A lysine near the end of a short helix lies amid a surface of loops, strands and glutamate-rich helix on the target, a cyclic nucleotide-binding domain-containing protein from Spirochaetota. The binder is a 126-residue nanobody, numbered sequentially rather than by an antibody scheme. All structures and outcomes here are model predictions, not experimental results.

Target sequence: MEKTLEYLKKIPLFSNFSEKELKSIASLVKEREYKKGDIIVKQGDEGVGLFIIKKGKVKVSKTIASGKILDIAVHSDGEYFGELSMLDNKPRTATVTALEDTTTLIMTYWEFKALLESKPEIALYILPVLVERFRETNEQLLELKNS

Starting nanobody: QVQLVESGGGLVQAGGSLRLSCAASGNVSSIYNMGWYRQTPGSQRELVATIYGSSWREAGNTNYVDSVKGRFTISGDNAKNTVYLQMSSLKPEDTAVYYCNLLQHIPFTDSSKQYWGQGTQVTVSS

Predicted starting complex, target first:
């Protein structure tokens, strides 16, 4: 519980949460272990949720239309992926594979949805973060379009 | 690309004070987590304190490891993407290399990226 809380306190999506709300999330988080080479989430599959790497290393890769596999990113201890999947459960846009034995913390879409249904005020803490990210992405897109 | 530049480390007597600074530059997102970690030889890096930064609001929520609560204060200047660690009542066990960290969202991969500074030495003499 308390160690899980430390990982959650760093997640930017949760920047407006109080310790009480973070404890509620921490009580729903599950721990999973993966061996080197395991596929944690697969492109096209159900999104599952938010994963926080407690220990280990993972590779993010994507198969594009030509069939080519692109290595997009590598993540390690303290990094996370799948915030949007936690919010909407949409299919994964990339595959995440363990590069070494890896332990993750998982907050699933279904558990998070149930939390929002019981405490809908949490949405008020998340909305400003999502709006700011959306505005930021729009500005980046305008910069690319005008370059 | 984010670069983190730490400053403010040094040698201080037990009971003394130091103030660390870390300035972030480059493509820093509008909402991010910054903080301080420390490491002694032969040990893993450990969390000391974190704070949320934002381009549209004042300093955000802070978090501390128990061993520094009441002695260390993390604060931020969001206009400069800079965080400070005010360290008071320093003890010899606070001796370590202190590293600045930034964790932010990466929208294209629905993931995050973590950045580290080079570290600054804090030595507390007895």

That lysine, target Lys10, initially meets binder Asn33, Tyr37, Tyr52 and Leu103. Binder CDR3 runs along target Tyr80 to Leu84, while CDR1 faces the helix carrying target Glu132 and Glu136. Each design is compared with the parent, the best sequence up to that point.

## Design 1

With S55K, R57S, E58S and L103F in place, the target is predicted to be engaged less well than by the parent. In CDR2, Ser57 lacks the arginine's hydrogen bonds to target Ser15 and Asn16. In CDR3, Phe103 keeps target Lys10 but trades Glu79 and Tyr80 for Gly78. The whole binder shifts, making blame hard to assign.

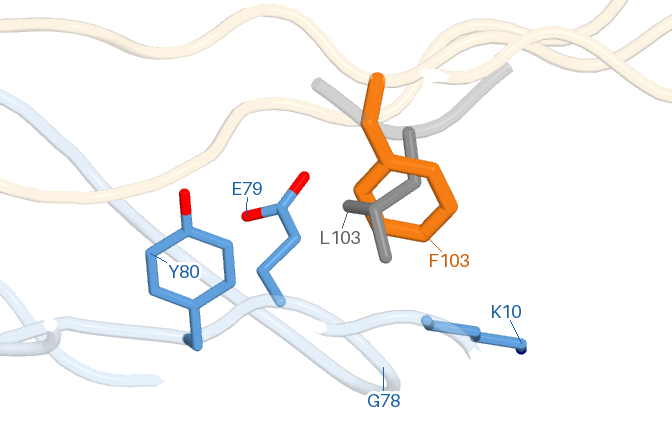
L103F beside target Lys10, Gly78, Glu79 and Tyr80, with the old side chain gray, the new one orange and the target blue. In every panel, a dashed line is a polar contact in that particular model; the text follows the consensus of the predictions, so the two can differ.

## Design 2

Should the binder carry S29I, Y32H, S55D and S112T, its predicted affinity falls sharply. Thr112 preserves the serine's contacts, and His32 gains hydrogen bonds to target Glu132 and Glu136. However, the binder moves, and its Ser30 loses both glutamates. Asp55 may also suit this acidic neighborhood poorly.

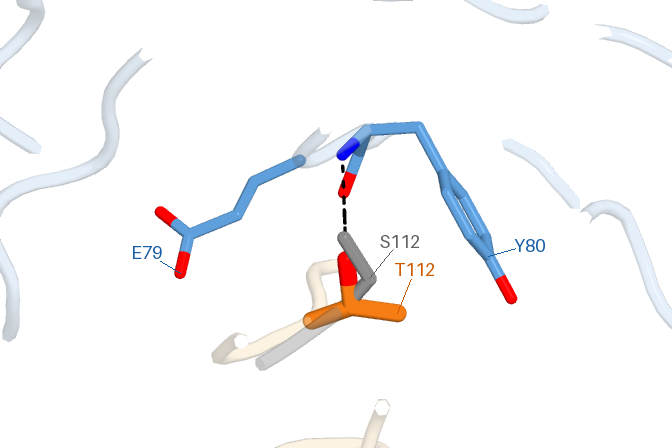
S112T with target Glu79 and Tyr80.

## Design 3

The binder with I31F, L103W, S112M and Q114K is predicted to underperform the parent badly. It cannot be placed reliably, so its contacts are unknown. Three interface side chains grow, and methionine cannot copy the hydroxyl bond from binder Ser112 to the target Tyr80 backbone. Crowding is one possible explanation.

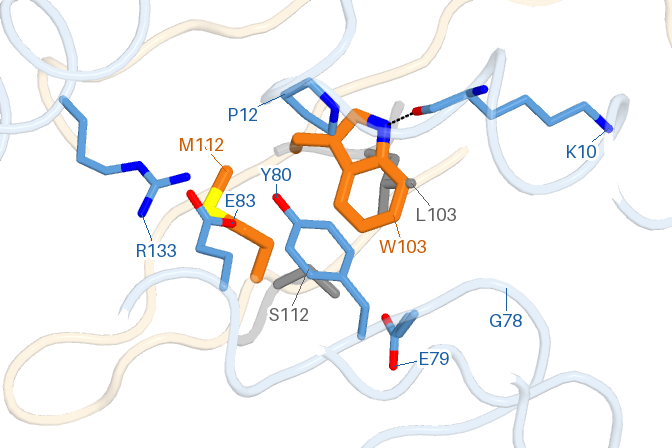
L103W and S112M with target Lys10, Glu79, Tyr80 and Glu83.

## Design 4

Should N27R, I31L, R57G and S112N be adopted, the target is expected to be held more weakly. Arg27 gains a salt bridge to target Glu143, but Gly57 gives up the bonds to target Ser15 and Asn16. Asn112 still meets target Tyr80, yet loses the main-chain pairing with it and the bond to His75, suggesting a looser fit along the strand.

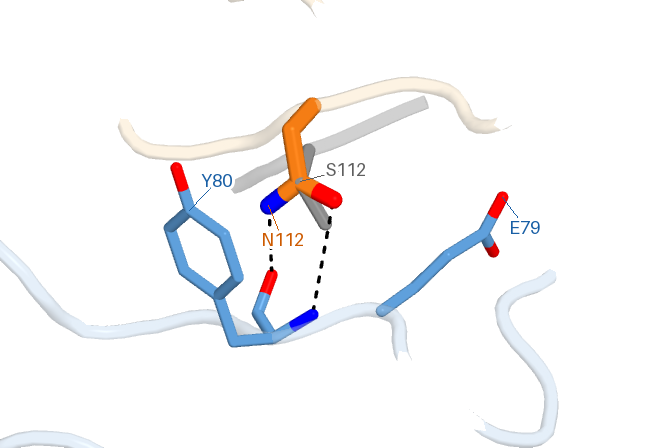
S112N with target Glu79 and Tyr80.

## Design 5

Predicted affinity for S55K, W56Y, L103F and K113R is improved, and this design becomes the parent. Phe103 retains the leucine's contacts with target Lys10, Glu79 and Tyr80 and adds Pro12 and Gly78, plausibly filling the space better. Tyr56 stays against target Glu132, which gains bonds from binder Ser54 and Arg57. Lys55 and Arg113 only graze the target. S55K and L103F also appear in design 1, so the accompanying substitutions evidently matter.

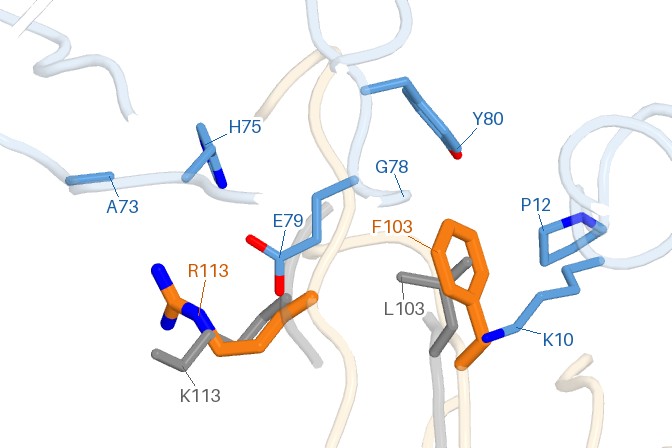
L103F and K113R with target Lys10, Pro12, His75, Glu79 and Tyr80.

## Design 6

When you put I31R, Y52L, F103I and S111M into the binder, modelled affinity drops steeply. In CDR2, Leu52 retains only target Ser15, losing the tyrosine's hydrogen bonds to the Lys9 and Ile11 backbone. Ile103 no longer reaches target Lys10, Pro12 or Gly78. Uncovering the lysine from two sides probably outweighs the salt bridge from Arg31 to target Glu132.

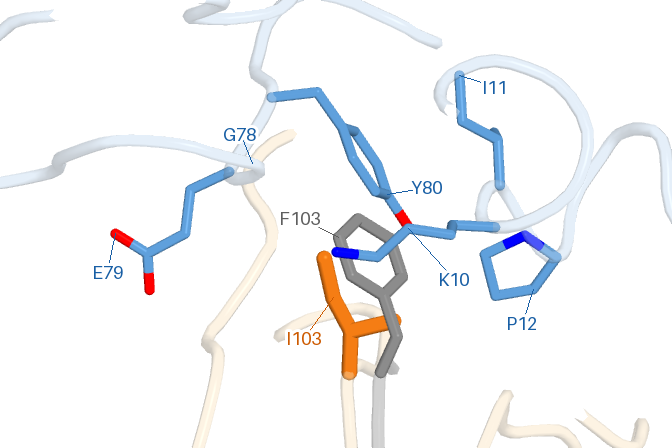
F103I with target Lys10, Pro12, Gly78, Glu79 and Tyr80.

## Design 7

With Y32M, Y52A, P107R and R113N in place, predicted engagement is far poorer than the parent's. Ala52 merely brushes target Ser15, vacating the ring's place against Lys10 and Ile11. That is the likeliest cause, since positions 32 and 113 had only marginal contacts. A salt bridge from Arg107 to target Glu136 does not rescue the design.

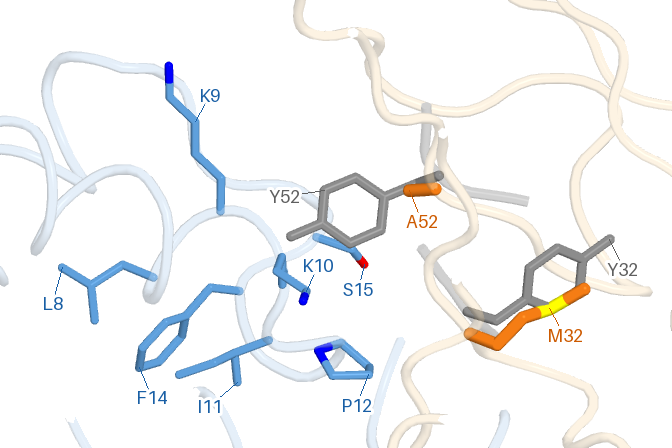
Y52A and Y32M with target Lys9, Lys10, Ile11, Pro12 and Ser15.

## Design 8

Should the binder carry N33L, Y52F, F103N and F108N, its computed affinity falls a long way. Phe52 still rests against target Ile11 and Ser15 but has no hydroxyl to bond with the backbone. Asn103 exchanges broad packing for a hydrogen bond to the target Gly78 backbone, and Asn108 leaves target Thr137 and Gln140. These losses come together, so the hydroxyl's own value is uncertain.

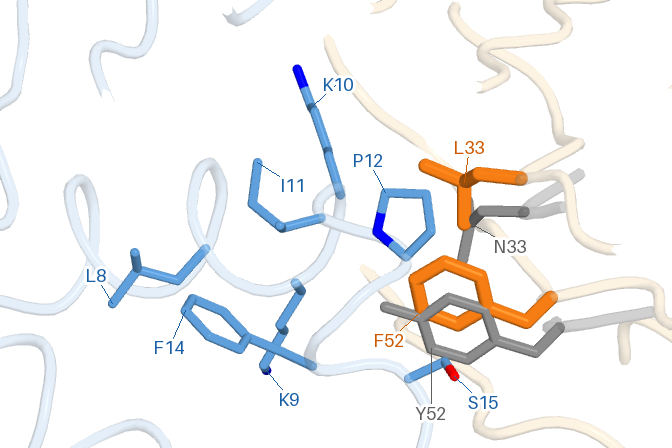
Y52F and N33L with target Lys9, Lys10, Ile11 and Ser15.

## Design 9

The binder with I31G, F108G, D110G and S111G is predicted to roughly match the parent, which is retained. Gly110 keeps the main-chain hydrogen bonds to target Gly82 and Glu83, which need no side chain. Most other contacts at these four positions fade, and binder Tyr52 swaps its backbone bonds for one to target Glu132. The contacts do not explain why so much loss costs so little.

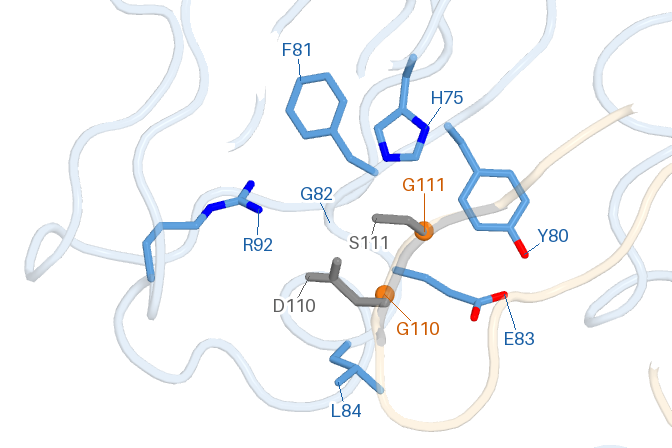
D110G and S111G with target His75, Phe81, Gly82, Glu83 and Arg92.

## Design 10

Should I31S, R57L, F103L and S111G be adopted, the modelled hold on the target weakens. Leu103 gives up target Pro12 and Gly78, while Leu57 cannot form the arginine's salt bridge with target Glu132. Design 9 tolerates small residues at 31 and 111, so suspicion falls mainly on positions 103 and 57.

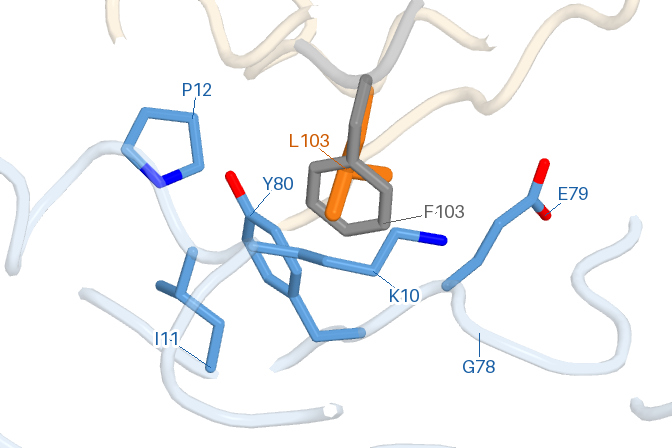
F103L with target Lys10, Pro12, Gly78, Glu79 and Tyr80.

## Design 11

Predicted affinity for V28I, G53L, R57S and T109S is improved, giving a new parent. None of the new side chains makes firm contact, and Ser57 forfeits the salt bridge to target Glu132, which is evidently dispensable here. Elsewhere, binder Asn63 gains a hydrogen bond to target Lys9, and binder His105 one to target Tyr80. The benefit may come indirectly, through how the loops settle.

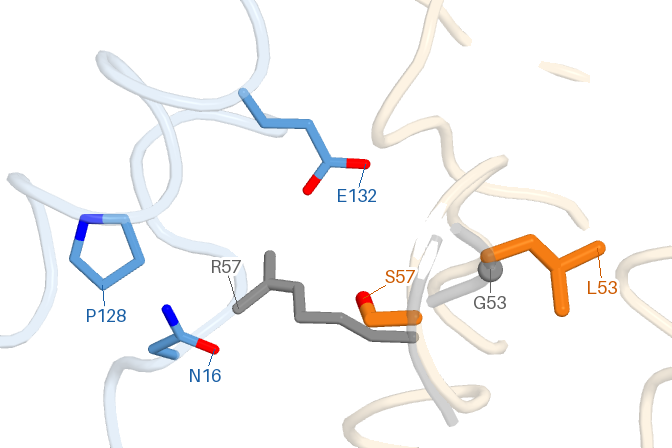
R57S and G53L with target Asn16, Pro128 and Glu132.

## Design 12

When you put S30I, Y52L, S57N and D110Y into the binder, expected affinity falls greatly. No dependable complex emerges. In the parent, Tyr52 bonds to the target backbone around Lys10, and Asp110 fits against target Gly82 to Leu84. Removing the first ring while adding one at the second site could disturb both.

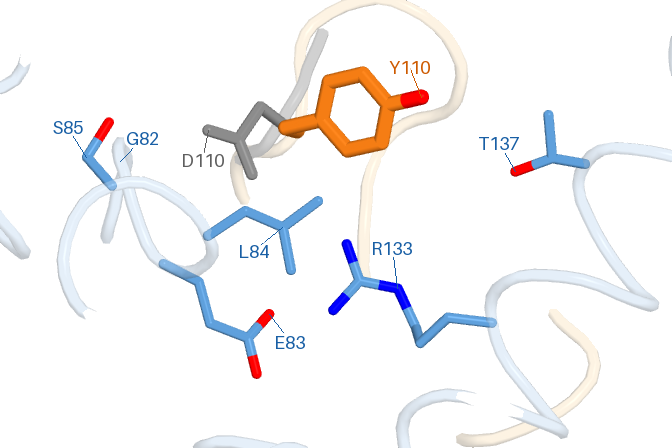
D110Y with target Gly82, Glu83, Leu84 and Arg133.

## Design 13

With I31N, Y52R and Y56R in place, the target is predicted to be engaged less well. Arg52 keeps the backbone bond to target Lys9 but loses Lys10 and Ile11, and its charge may sit poorly near these lysines. Asn31 loosens the contact with target Pro12 and Val129. Arg56 adds a salt bridge to target Glu139, apparently too little to compensate.

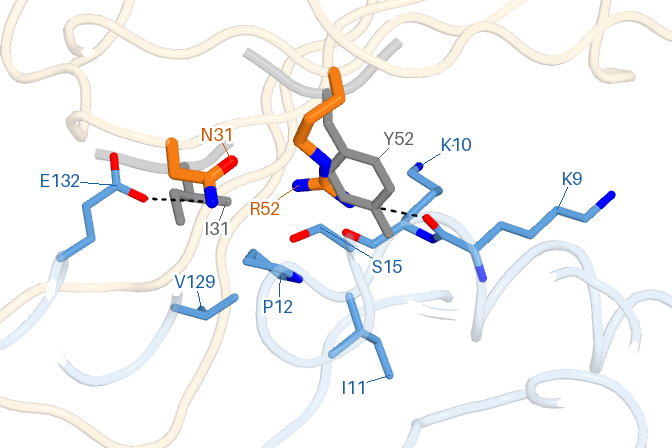
Y52R and I31N with target Lys9, Lys10, Ile11, Pro12 and Val129.

## Design 14

Should the binder carry I28L, N33D, D110L and S112N, its predicted affinity plunges. Its placement is too uncertain to yield contacts. Both CDR3 substitutions enlarge residues that bond to the target backbone from Tyr80 to Leu84, so a disrupted fit is plausible, though Asp33 beside target Lys10 could also contribute.

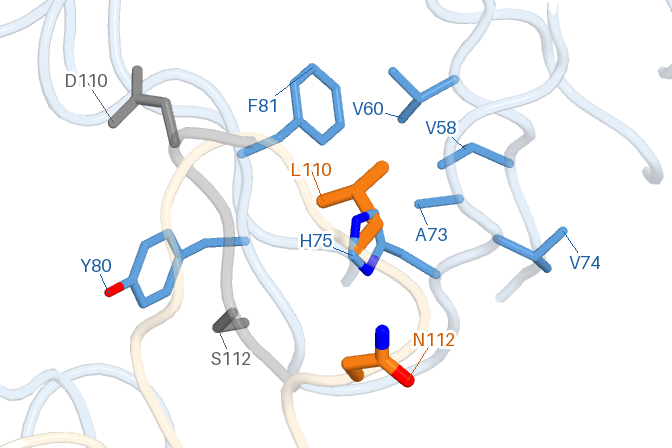
D110L and S112N laid onto the parent's pose, with target Val60, His75, Tyr80 and Phe81.

## Design 15

The binder with S29A, S54H and F108L is predicted to outbind the parent and replaces it. Ala29 only skims target Glu136, and Leu108 makes no lasting contact. His54 drops the serine's hydrogen bond to target Glu132, and binder Lys55 loses its salt bridge to target Glu136. The contacts offer no explanation for the gain.

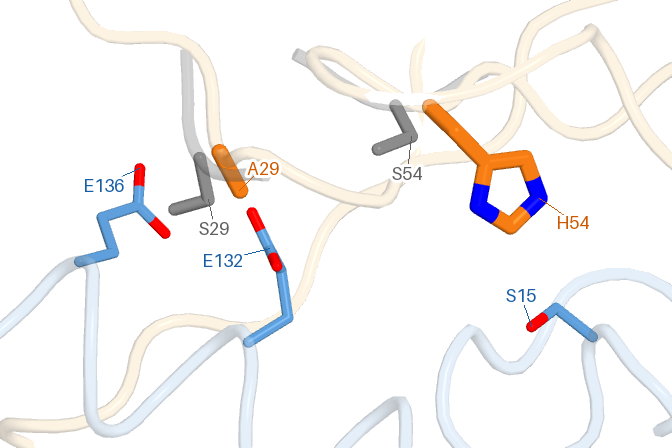
S54H and S29A with target Ser15, Glu132 and Glu136.

## What the target wants

The best design overall combines the substitutions of designs 5, 11 and 15. It is predicted to bind far better than the start, with a confidently modelled interface.

Final nanobody: QVQLVESGGGLVQAGGSLRLSCAASGNIASIYNMGWYRQTPGSQRELVATIYLHKYSEAGNTNYVDSVKGRFTISGDNAKNTVYLQMSSLKPEDTAVYYCNLFQHIPLSDSSRQYWGQGTQVTVSS

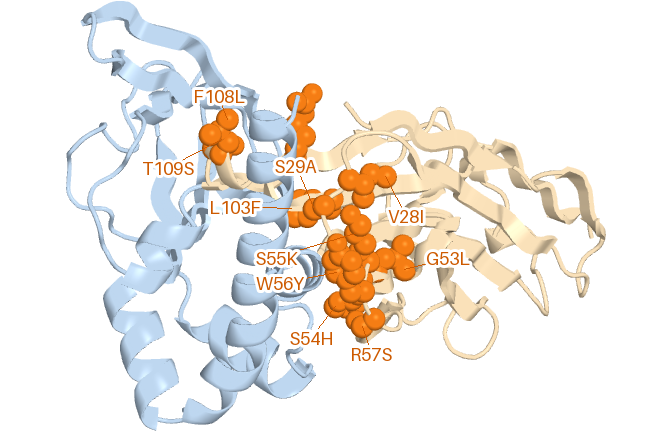
The final complex, with the target pale blue, the binder pale orange and side chains that differ from the start as orange spheres.

The predictions favor enclosing target Lys10 with two aromatic residues: Tyr52, whose hydroxyl reaches the neighboring target backbone, and Phe103, which spans target Pro12 and Gly78 to Tyr80. Every design replacing either fares worse, although always with other substitutions present. Binder Asn33, Tyr37, Asn101 and Gln114 complete the lysine's polar surroundings.

Along target Tyr80 to Leu84, the predictions favor compact CDR3 residues that allow main-chain pairing: serine at 112, and aspartate or glycine at 110. Larger residues at either position appear only in poorer designs. Binder Ser30, Ile31 and Tyr56 cover the acidic helix, though position 31 can tolerate glycine.

Beyond avoiding bulk at 110 and 112, the predictions argue against trading the two aromatic residues for salt bridges to that helix. Such bridges repeatedly fail to rescue a design, and two of the improved designs lose one.